# Side-chain replacements in a nanobody against a Helicobacter suis protein

The target was the hydrogenase expression/formation protein of Helicobacter suis.

Target sequence: MCLAIPSKVIALKDNVAILETMGVQREASLDLMEEEVKVGDFVLLHIGFVVSKIDTADALESLKLYAQMIANMGDDA

Starting nanobody, numbered sequentially along the chain: QVQLVESGGGLVQAGGSLRLSCGASGTSIDDYLMGWYRQASGKQRELVASILDPVYTKYADSVKGRFTISRDNAKNTVYLQMNSLKPEDTAVYYCKASINEDGTLYEYWGQGTQVTVSS

In silico complex, binder last:
């Protein structure tokens, strides 16, 4: 099962976004995006490429649910 | 090492069609963002189209409705079908392959193929 985890855009340079997800930074290409992406936006990735922008409230709720899932799975880790 | 070889370029009259191919070797293109770029004389290289499996595509506004990018992963090949060609489509067309490994983008370029559209 593939859970789409939102990433926050923290910087832009050329057509590359610097993203942050739960404290981890990574870069991803914007080459697929037709919609403008700005710092502060939340985005979804597919294999390290930005594929869509999502609403901030939806992104924060998804991250909250993901964090709860990880906390519940801690016994198995 | 990844190598990209473009083919299918040439001279064509306005209104005509061409199909470009980009054959990849040294890796499977399955997880790559594949793209076509073009550079007209005296201009900057610009994105024409890109494709990421399974369904993600992007096109430059100037080519929407006329060009189609596709891929055949079994043949390790990406195509650009160019219809209703215009003189302003004249350029060297480059294939690009991009992959994100552990949060770092890697990019590879082909040598280019010339497309010339006459009036």
């Amino acid at each position: 099962m593939c859970l789409a985890i939102p990433s926050k855009v923290i910087a832009l340079k050329d057509n590359v976004a610097i993203l942050e997800t739960m404290g981890v930074q990574r870069e991803a290409s914007l080459d697929l995006m037709e919609e403008e992406v700005k710092v502060g936006d939340f985005v979804l990735l597919h294999i390290g490429f930005v594929v869509s922008k999502i609403d901030t409230a939806d992104a924060l709720e998804s991250l909250k649910l993901y964090a709860q899932m990880i906390a519940n799975m801690g016994d198995d880790a | 090492q990844v190598q990209l070889v473009e083919s299918g370029g040439g001279l064509v009259q306005a209104g005509g069609s061409l199909r470009l191919s980009c054959g990849a070797s040294g890796t499977s293109i399955d997880d790559y963002l594949m793209g076509w770029y073009r550079q007209a004389s005296g201009k900057q290289r610009e994105l024409v189209a890109s494709i990421l499996d399974p369904v993600y595509t992007k096109y430059a506004d100037s080519v929407k409705g006329r060009f189609t990018i596709s891929r055949d992963n079994a043949k390790n090949t990406v195509y650009l079908q160019m219809n209703s060609l215009k003189p302003e489509d004249t350029a060297v067309y480059y294939c690009k392959a991009s992959i994100n490994e552990d949060g770092t983008l890697y990019e590879y370029w082909g040598q280019g193929t010339q497309v010339t559209v006459s009036s």

All structures and binding changes described here were predicted computationally, and none was measured.

1. The first step changed binder Ser50 to Thr and Tyr56 to His, both in CDR2, and predicted binding improved. Ser50 had only grazed target Asp31 and Leu32, whereas threonine, with its extra methyl group, rested against Leu32. His56 kept tyrosine's contacts with target Leu32, His46 and Val51. Nearby, binder Asp53 altered its hydrogen bond to target His46, binder Pro54 lost contact with that residue, and binder Asp61 came near the like charge of target Glu34. Closer packing may explain the gain, although neither replacement was tested alone. Both were carried forward in the current lead.

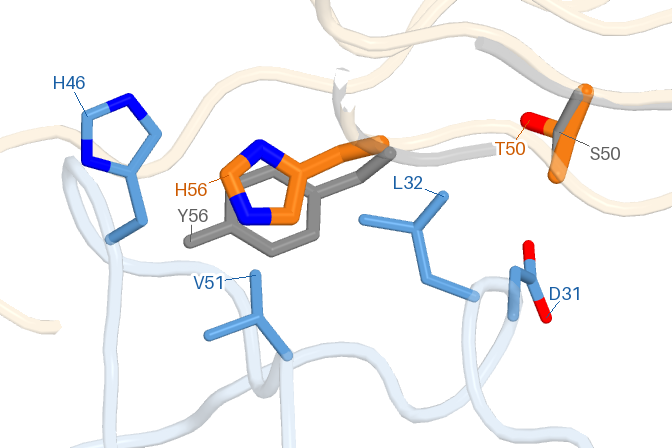
Tyr56 to His and Ser50 to Thr, with old side chains gray, new ones orange, and target Asp31, Leu32, His46 and Val51 blue. Each close-up shows one of several predicted models, with close polar atoms joined by dashes; the text counts only contacts that most of the models share.

2. Leu52 to Ser and His56 to Phe in CDR2, with Ser98 to Tyr and Leu105 to Gln in CDR3, sent predicted affinity far below the current lead's. No reliable binding arrangement emerged. Binder Leu52 had nestled among target Leu32, His46, Ile47 and Phe49, and binder Leu105 against target Val16 and Ser29. Polar replacements plausibly covered these surfaces poorly, but the other changes may have contributed.

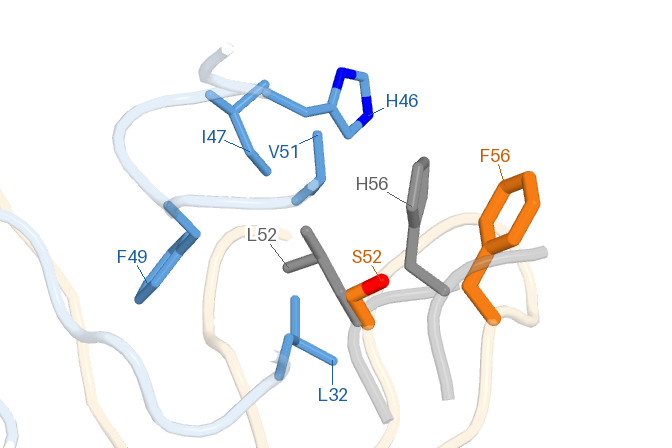
His56 to Phe and Leu52 to Ser, laid onto the earlier design's pose, with target Leu32, His46, Ile47, Phe49 and Val51.

3. With Leu52 to Gln and Leu105 to Tyr, the binder was predicted to hold the target far less firmly, and the current lead stood. The complex could not be modelled with confidence. Glutamine would bring an amide into a largely nonpolar patch, while tyrosine might crowd the site where binder Leu105 made a backbone hydrogen bond to target Glu27.

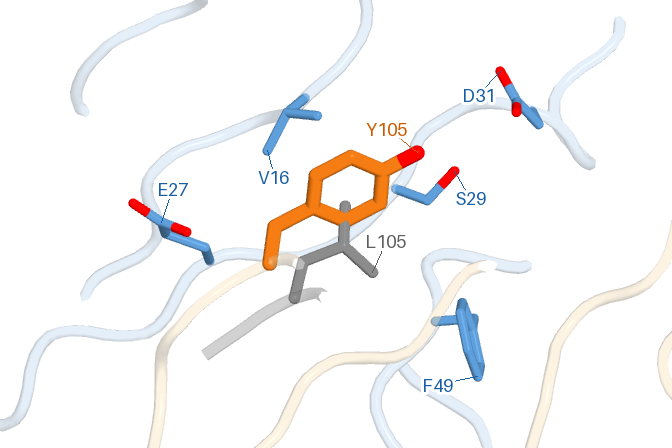
Leu105 to Tyr, with target Val16, Glu27, Ser29, Asp31 and Phe49.

4. Leu52 to Met with Leu105 to Trp was computed to be strongly affinity-reducing and was discarded. Both side chains remained hydrophobic, yet the binder's placement became uncertain. This suggested that shape mattered as well as hydrophobicity at one or both positions.

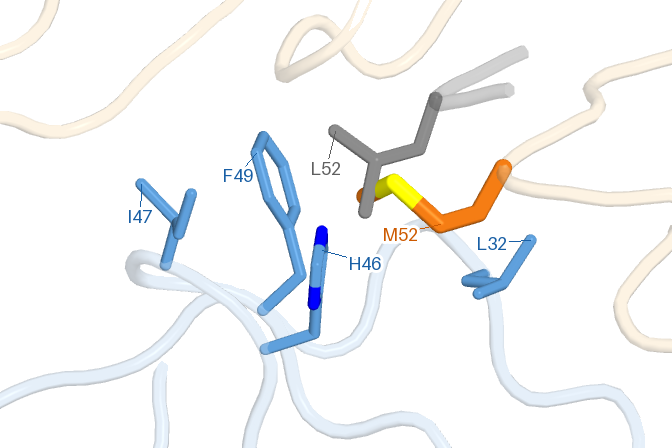
Leu52 to Met, with target Leu32, His46, Ile47 and Phe49.

5. Judged against the current lead, Ile99 to Ser and Gly103 to Glu in CDR3 conferred greatly diminished predicted binding, with no dependable structure. Ile99 had scarcely reached target Phe49, but Gly103 had formed a backbone-to-backbone hydrogen bond with Glu27 in a target strand. Glycine permits conformations that other residues resist, so its loss may have distorted the loop, as might the loss of isoleucine's bulk.

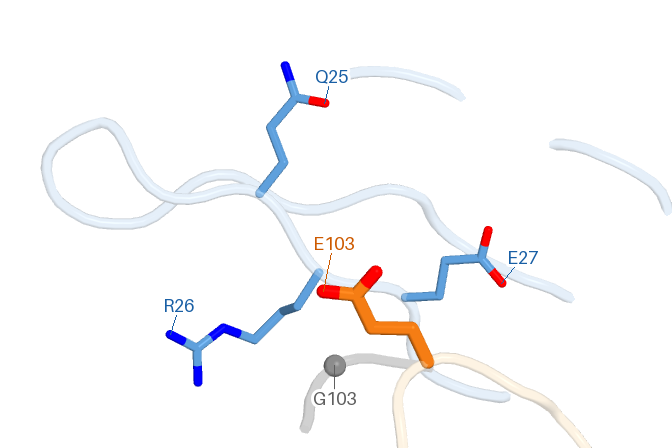
Gly103 to Glu, with target Gln25, Arg26 and Glu27.

6. The binder carrying Lys58 to Arg in CDR2 far outperformed the current lead in predicted binding. Lysine had lain along target Leu32, Met33 and Glu34, hydrogen bonding to the Met33 backbone. Arginine kept these contacts and added a bond to the backbone of target Asp31. Binder Thr50 shifted its packing from target Leu32 to Asp31 and also bonded to that backbone. Framework Leu47 met target Asp31, and binder Asp61 no longer lay near target Glu34. Arginine's broad guanidinium group can donate hydrogen bonds in several directions, which probably suited this target loop. The variant became the current lead.

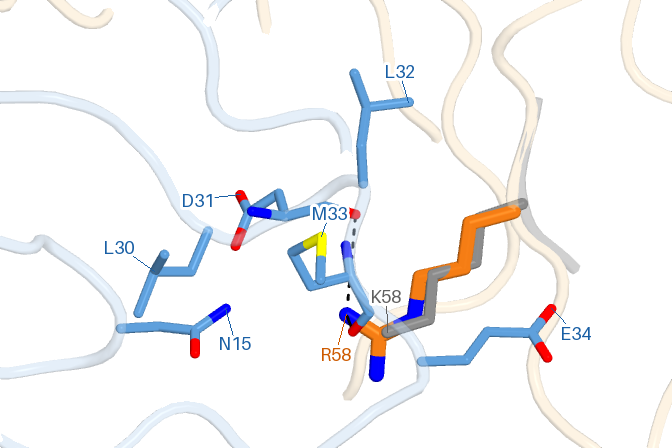
Lys58 to Arg, with target Asp31, Leu32, Met33 and Glu34.

7. This step changed Leu105 to Phe alone, and predicted binding worsened greatly. Phenylalanine still lay against target Val16 and Ser29, but the backbone hydrogen bond to target Glu27 disappeared, as did the packing of binder Thr50 against target Asp31. The rigid ring may have displaced CDR3 from the target strand. Leucine was retained.

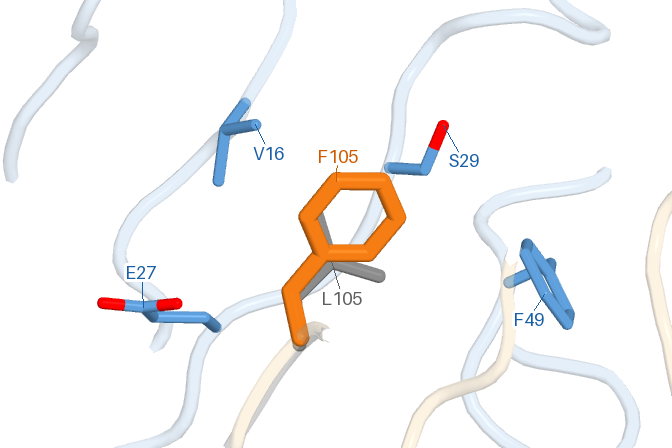
Leu105 to Phe, with target Val16, Glu27, Ser29 and Phe49.

8. For Leu52 to Met, Arg58 to Leu, Asn100 to Asp and Gly103 to Asn, computed affinity was sharply down, and none was kept. The bound geometry was unresolved. A leucine side chain could not reproduce arginine's hydrogen bonds. Binder Asn100 had bonded to the backbone of target Glu27 and touched target Gly48, and aspartate would replace its donor group with a negative charge near that glutamate.

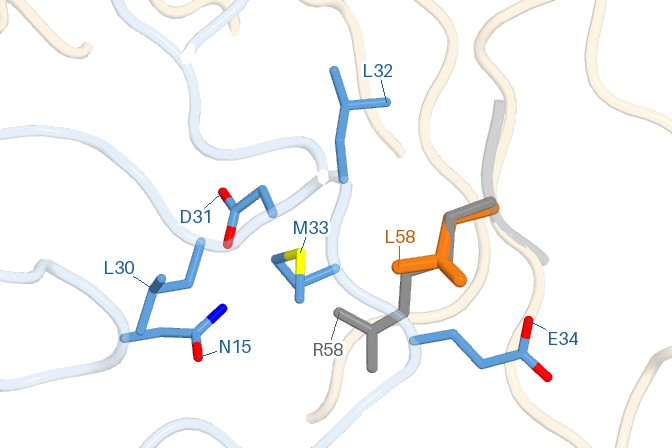
Arg58 to Leu, with target Asp31, Leu32, Met33 and Glu34.

9. With Arg58 to Lys and Leu105 to Asn, the binder was expected to grip much less firmly than the current lead. Restoring lysine reversed the gain of step 6. Lysine had nevertheless supported a defined complex earlier, so the absence of one here pointed to asparagine, a polar partner for target Val16.

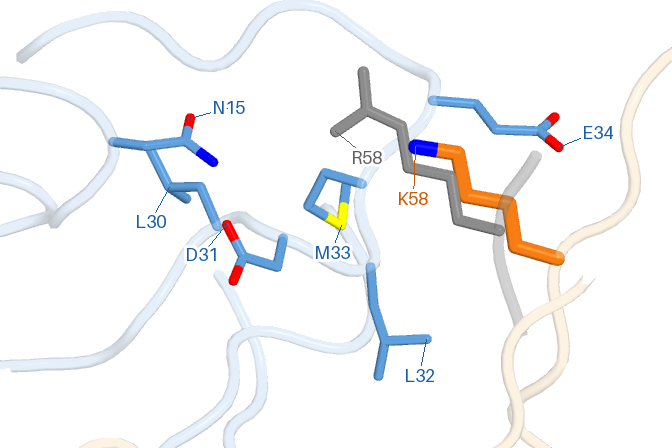
Arg58 to Lys, with target Asp31, Leu32, Met33 and Glu34.

10. The combination of Leu33 to Tyr, Thr57 to Tyr, Tyr59 to Arg and Gly103 to Glu greatly reduced modelled affinity and was dropped. It yielded no trustworthy complex. In CDR1, Leu33 had fitted against target Leu32 and Phe49, where tyrosine may have been too large. Binder positions 57 and 59 had been peripheral, while the loss of Gly103 was again a possible cause.

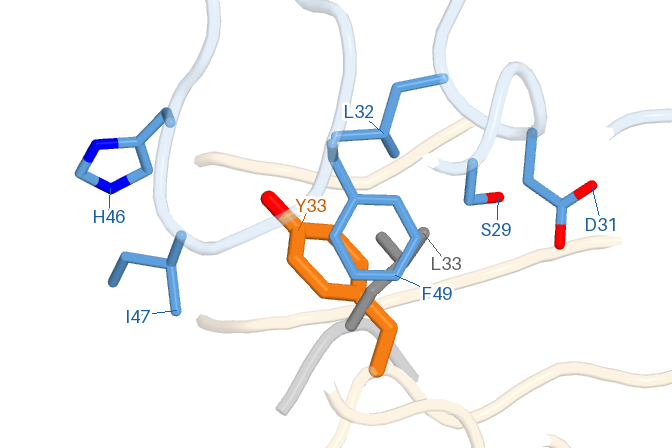
Leu33 to Tyr, with target Asp31, Leu32, Ile47 and Phe49.

11. Relative to the current lead, Arg58 to Tyr and Tyr59 to His conferred essentially no change in predicted binding. Tyr58 covered target Leu32, Met33 and Glu34 without arginine's hydrogen bonds, and His59 made no lasting contact. Aromatic packing may have compensated for the missing bonds, although the contacts did not establish this. Neither replacement was adopted.

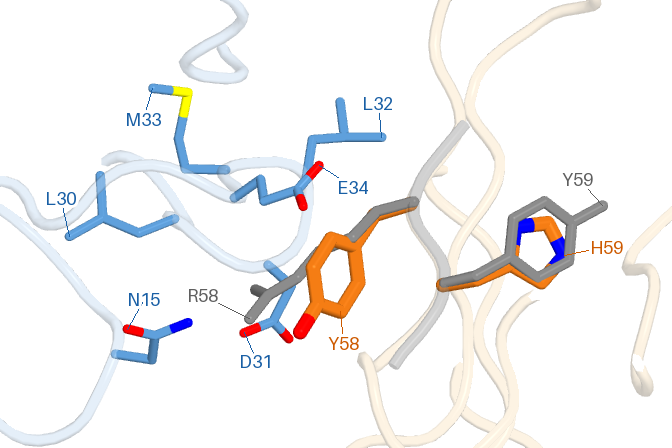
Arg58 to Tyr and Tyr59 to His, with target Asp31, Leu32, Met33 and Glu34.

12. Carrying Thr57 to His, Ser98 to Tyr, Asn100 to Ile and Leu105 to Tyr, the binder fell far short of the current lead in predicted binding and could not be placed reliably. Isoleucine lacked the amide with which Asn100 had bonded to target Glu27. The tyrosines may also have overfilled the space beside target Phe49 and Val16.

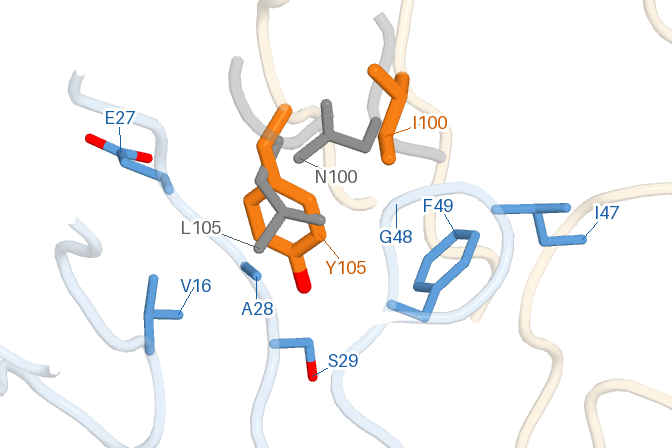
Leu105 to Tyr and Asn100 to Ile, with target Val16, Glu27, Ser29, Gly48 and Phe49.

13. This step changed binder Asp31 to Thr, Thr50 to Ser, Leu52 to Arg and Glu107 to Asn, and predicted binding worsened severely. No convincing complex was found, and the current lead remained. Burying arginine's charge among target Leu32, Ile47 and Phe49 was a likely penalty, though its effect could not be separated from the others.

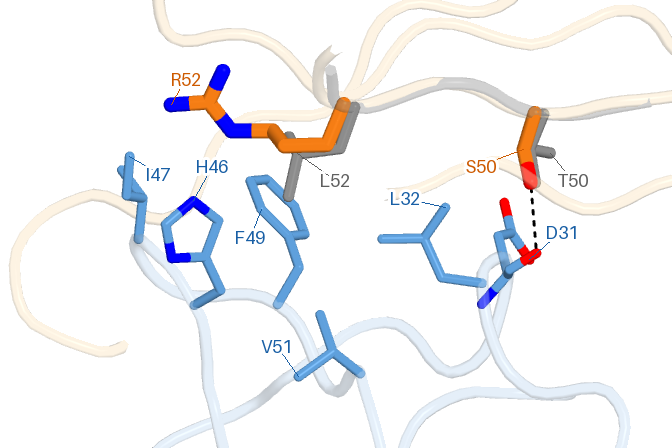
Leu52 to Arg and Thr50 to Ser, with target Asp31, Leu32, His46, Ile47 and Phe49.

14. After Asn100 to Gln and Leu105 to Tyr, computed affinity dropped steeply, and the binding mode was unclear. Both original residues had hydrogen bonded to target Glu27. A longer amide and a bulkier ring may have spoiled that fit, and both were set aside.

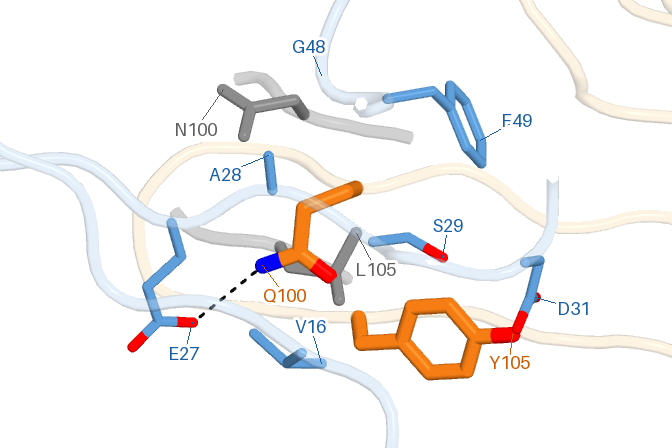
Asn100 to Gln and Leu105 to Tyr, with target Val16, Glu27, Ser29 and Gly48.

15. With Asp31 to Asn in CDR1 and Val55 to Glu, Thr57 to Ile and Tyr59 to Leu in CDR2, the binder was predicted to hold the target more firmly. Asn31 leaned on target Ile47 as aspartate had. Position 55 still lacked a steady contact, and positions 57 and 59 still only brushed target Leu32 and Glu34, respectively. The contacts therefore did not explain the gain. All four replacements entered the current lead.

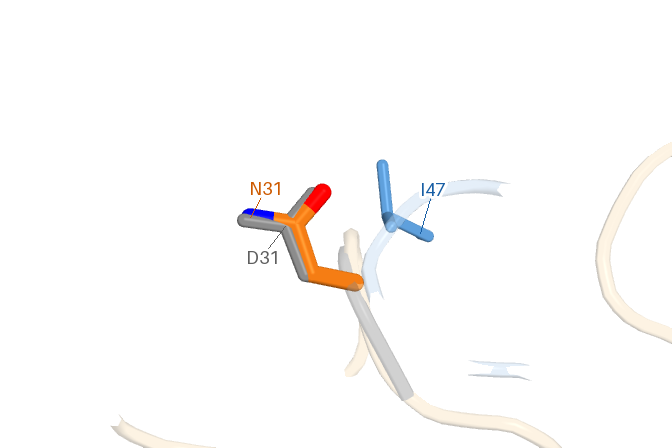
Binder Asp31 to Asn, with target Ile47.

16. The set of Asn31 to Asp, Leu52 to Ala, Thr104 to Ile and Glu107 to Gln was predicted to reduce affinity and was not kept. Ala52 only skimmed target Leu32 and no longer reached His46, Ile47 or Phe49. Binder Asp31 sat loosely by target Ile47, and binder Ser98 lost its packing against target Phe49, while positions 104 and 107 stayed marginal. The space vacated by leucine was the likeliest cause, although it was not tested alone.

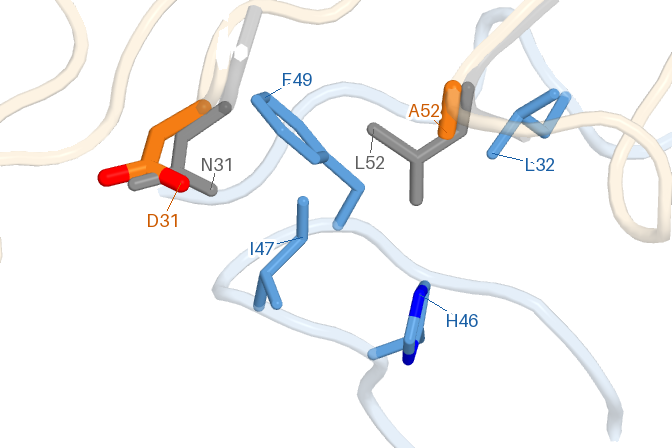
Leu52 to Ala and Asn31 to Asp, with target Leu32, His46, Ile47 and Phe49.

The best design overall came from step 15. It carried Asp31 to Asn, Ser50 to Thr, Val55 to Glu, Tyr56 to His, Thr57 to Ile, Lys58 to Arg and Tyr59 to Leu. Its interface was modelled with confidence, and its predicted binding was far better than the starting nanobody's.

Final sequence: QVQLVESGGGLVQAGGSLRLSCGASGTSIDNYLMGWYRQASGKQRELVATILDPEHIRLADSVKGRFTISRDNAKNTVYLQMNSLKPEDTAVYYCKASINEDGTLYEYWGQGTQVTVSS

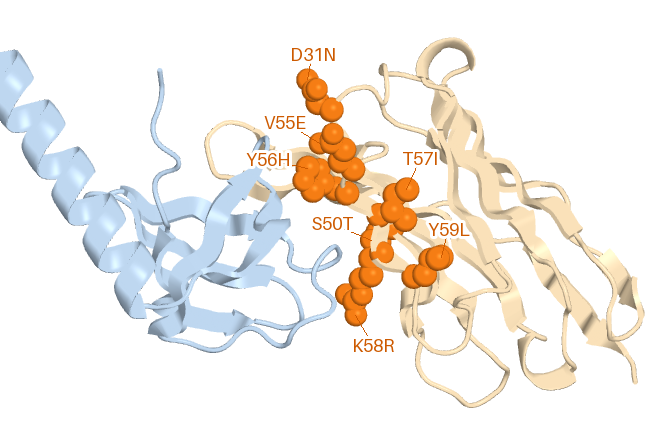
The final complex, with the target pale blue, the binder pale orange, and side chains that differ from the start as orange spheres.

For this target, the predictions favor a binder that engages the loop from target Asp31 to Glu34 through both packing and polar contacts. Arginine at binder position 58 gave the clearest gain, although a variant with tyrosine there and His59 did about as well. Around it, binder Tyr37 and Thr50 hydrogen bonded to target Asp31, and binder Lys96 and Lys64 formed salt bridges with target Asp31 and Glu34, respectively.

The predictions also favor leucines at binder positions 33 and 52 over the patch around target Leu32 and Phe49, flanked by binder His56 and a small Ser98. In CDR3 they favor Asn100, Gly103 and Leu105, which held the loop against target Glu27. The replacement most clearly to avoid is an aromatic ring at position 105. Every variant that altered Leu52, Asn100 or Gly103 also lost predicted affinity, but always alongside other replacements, so the case for preserving each is less direct.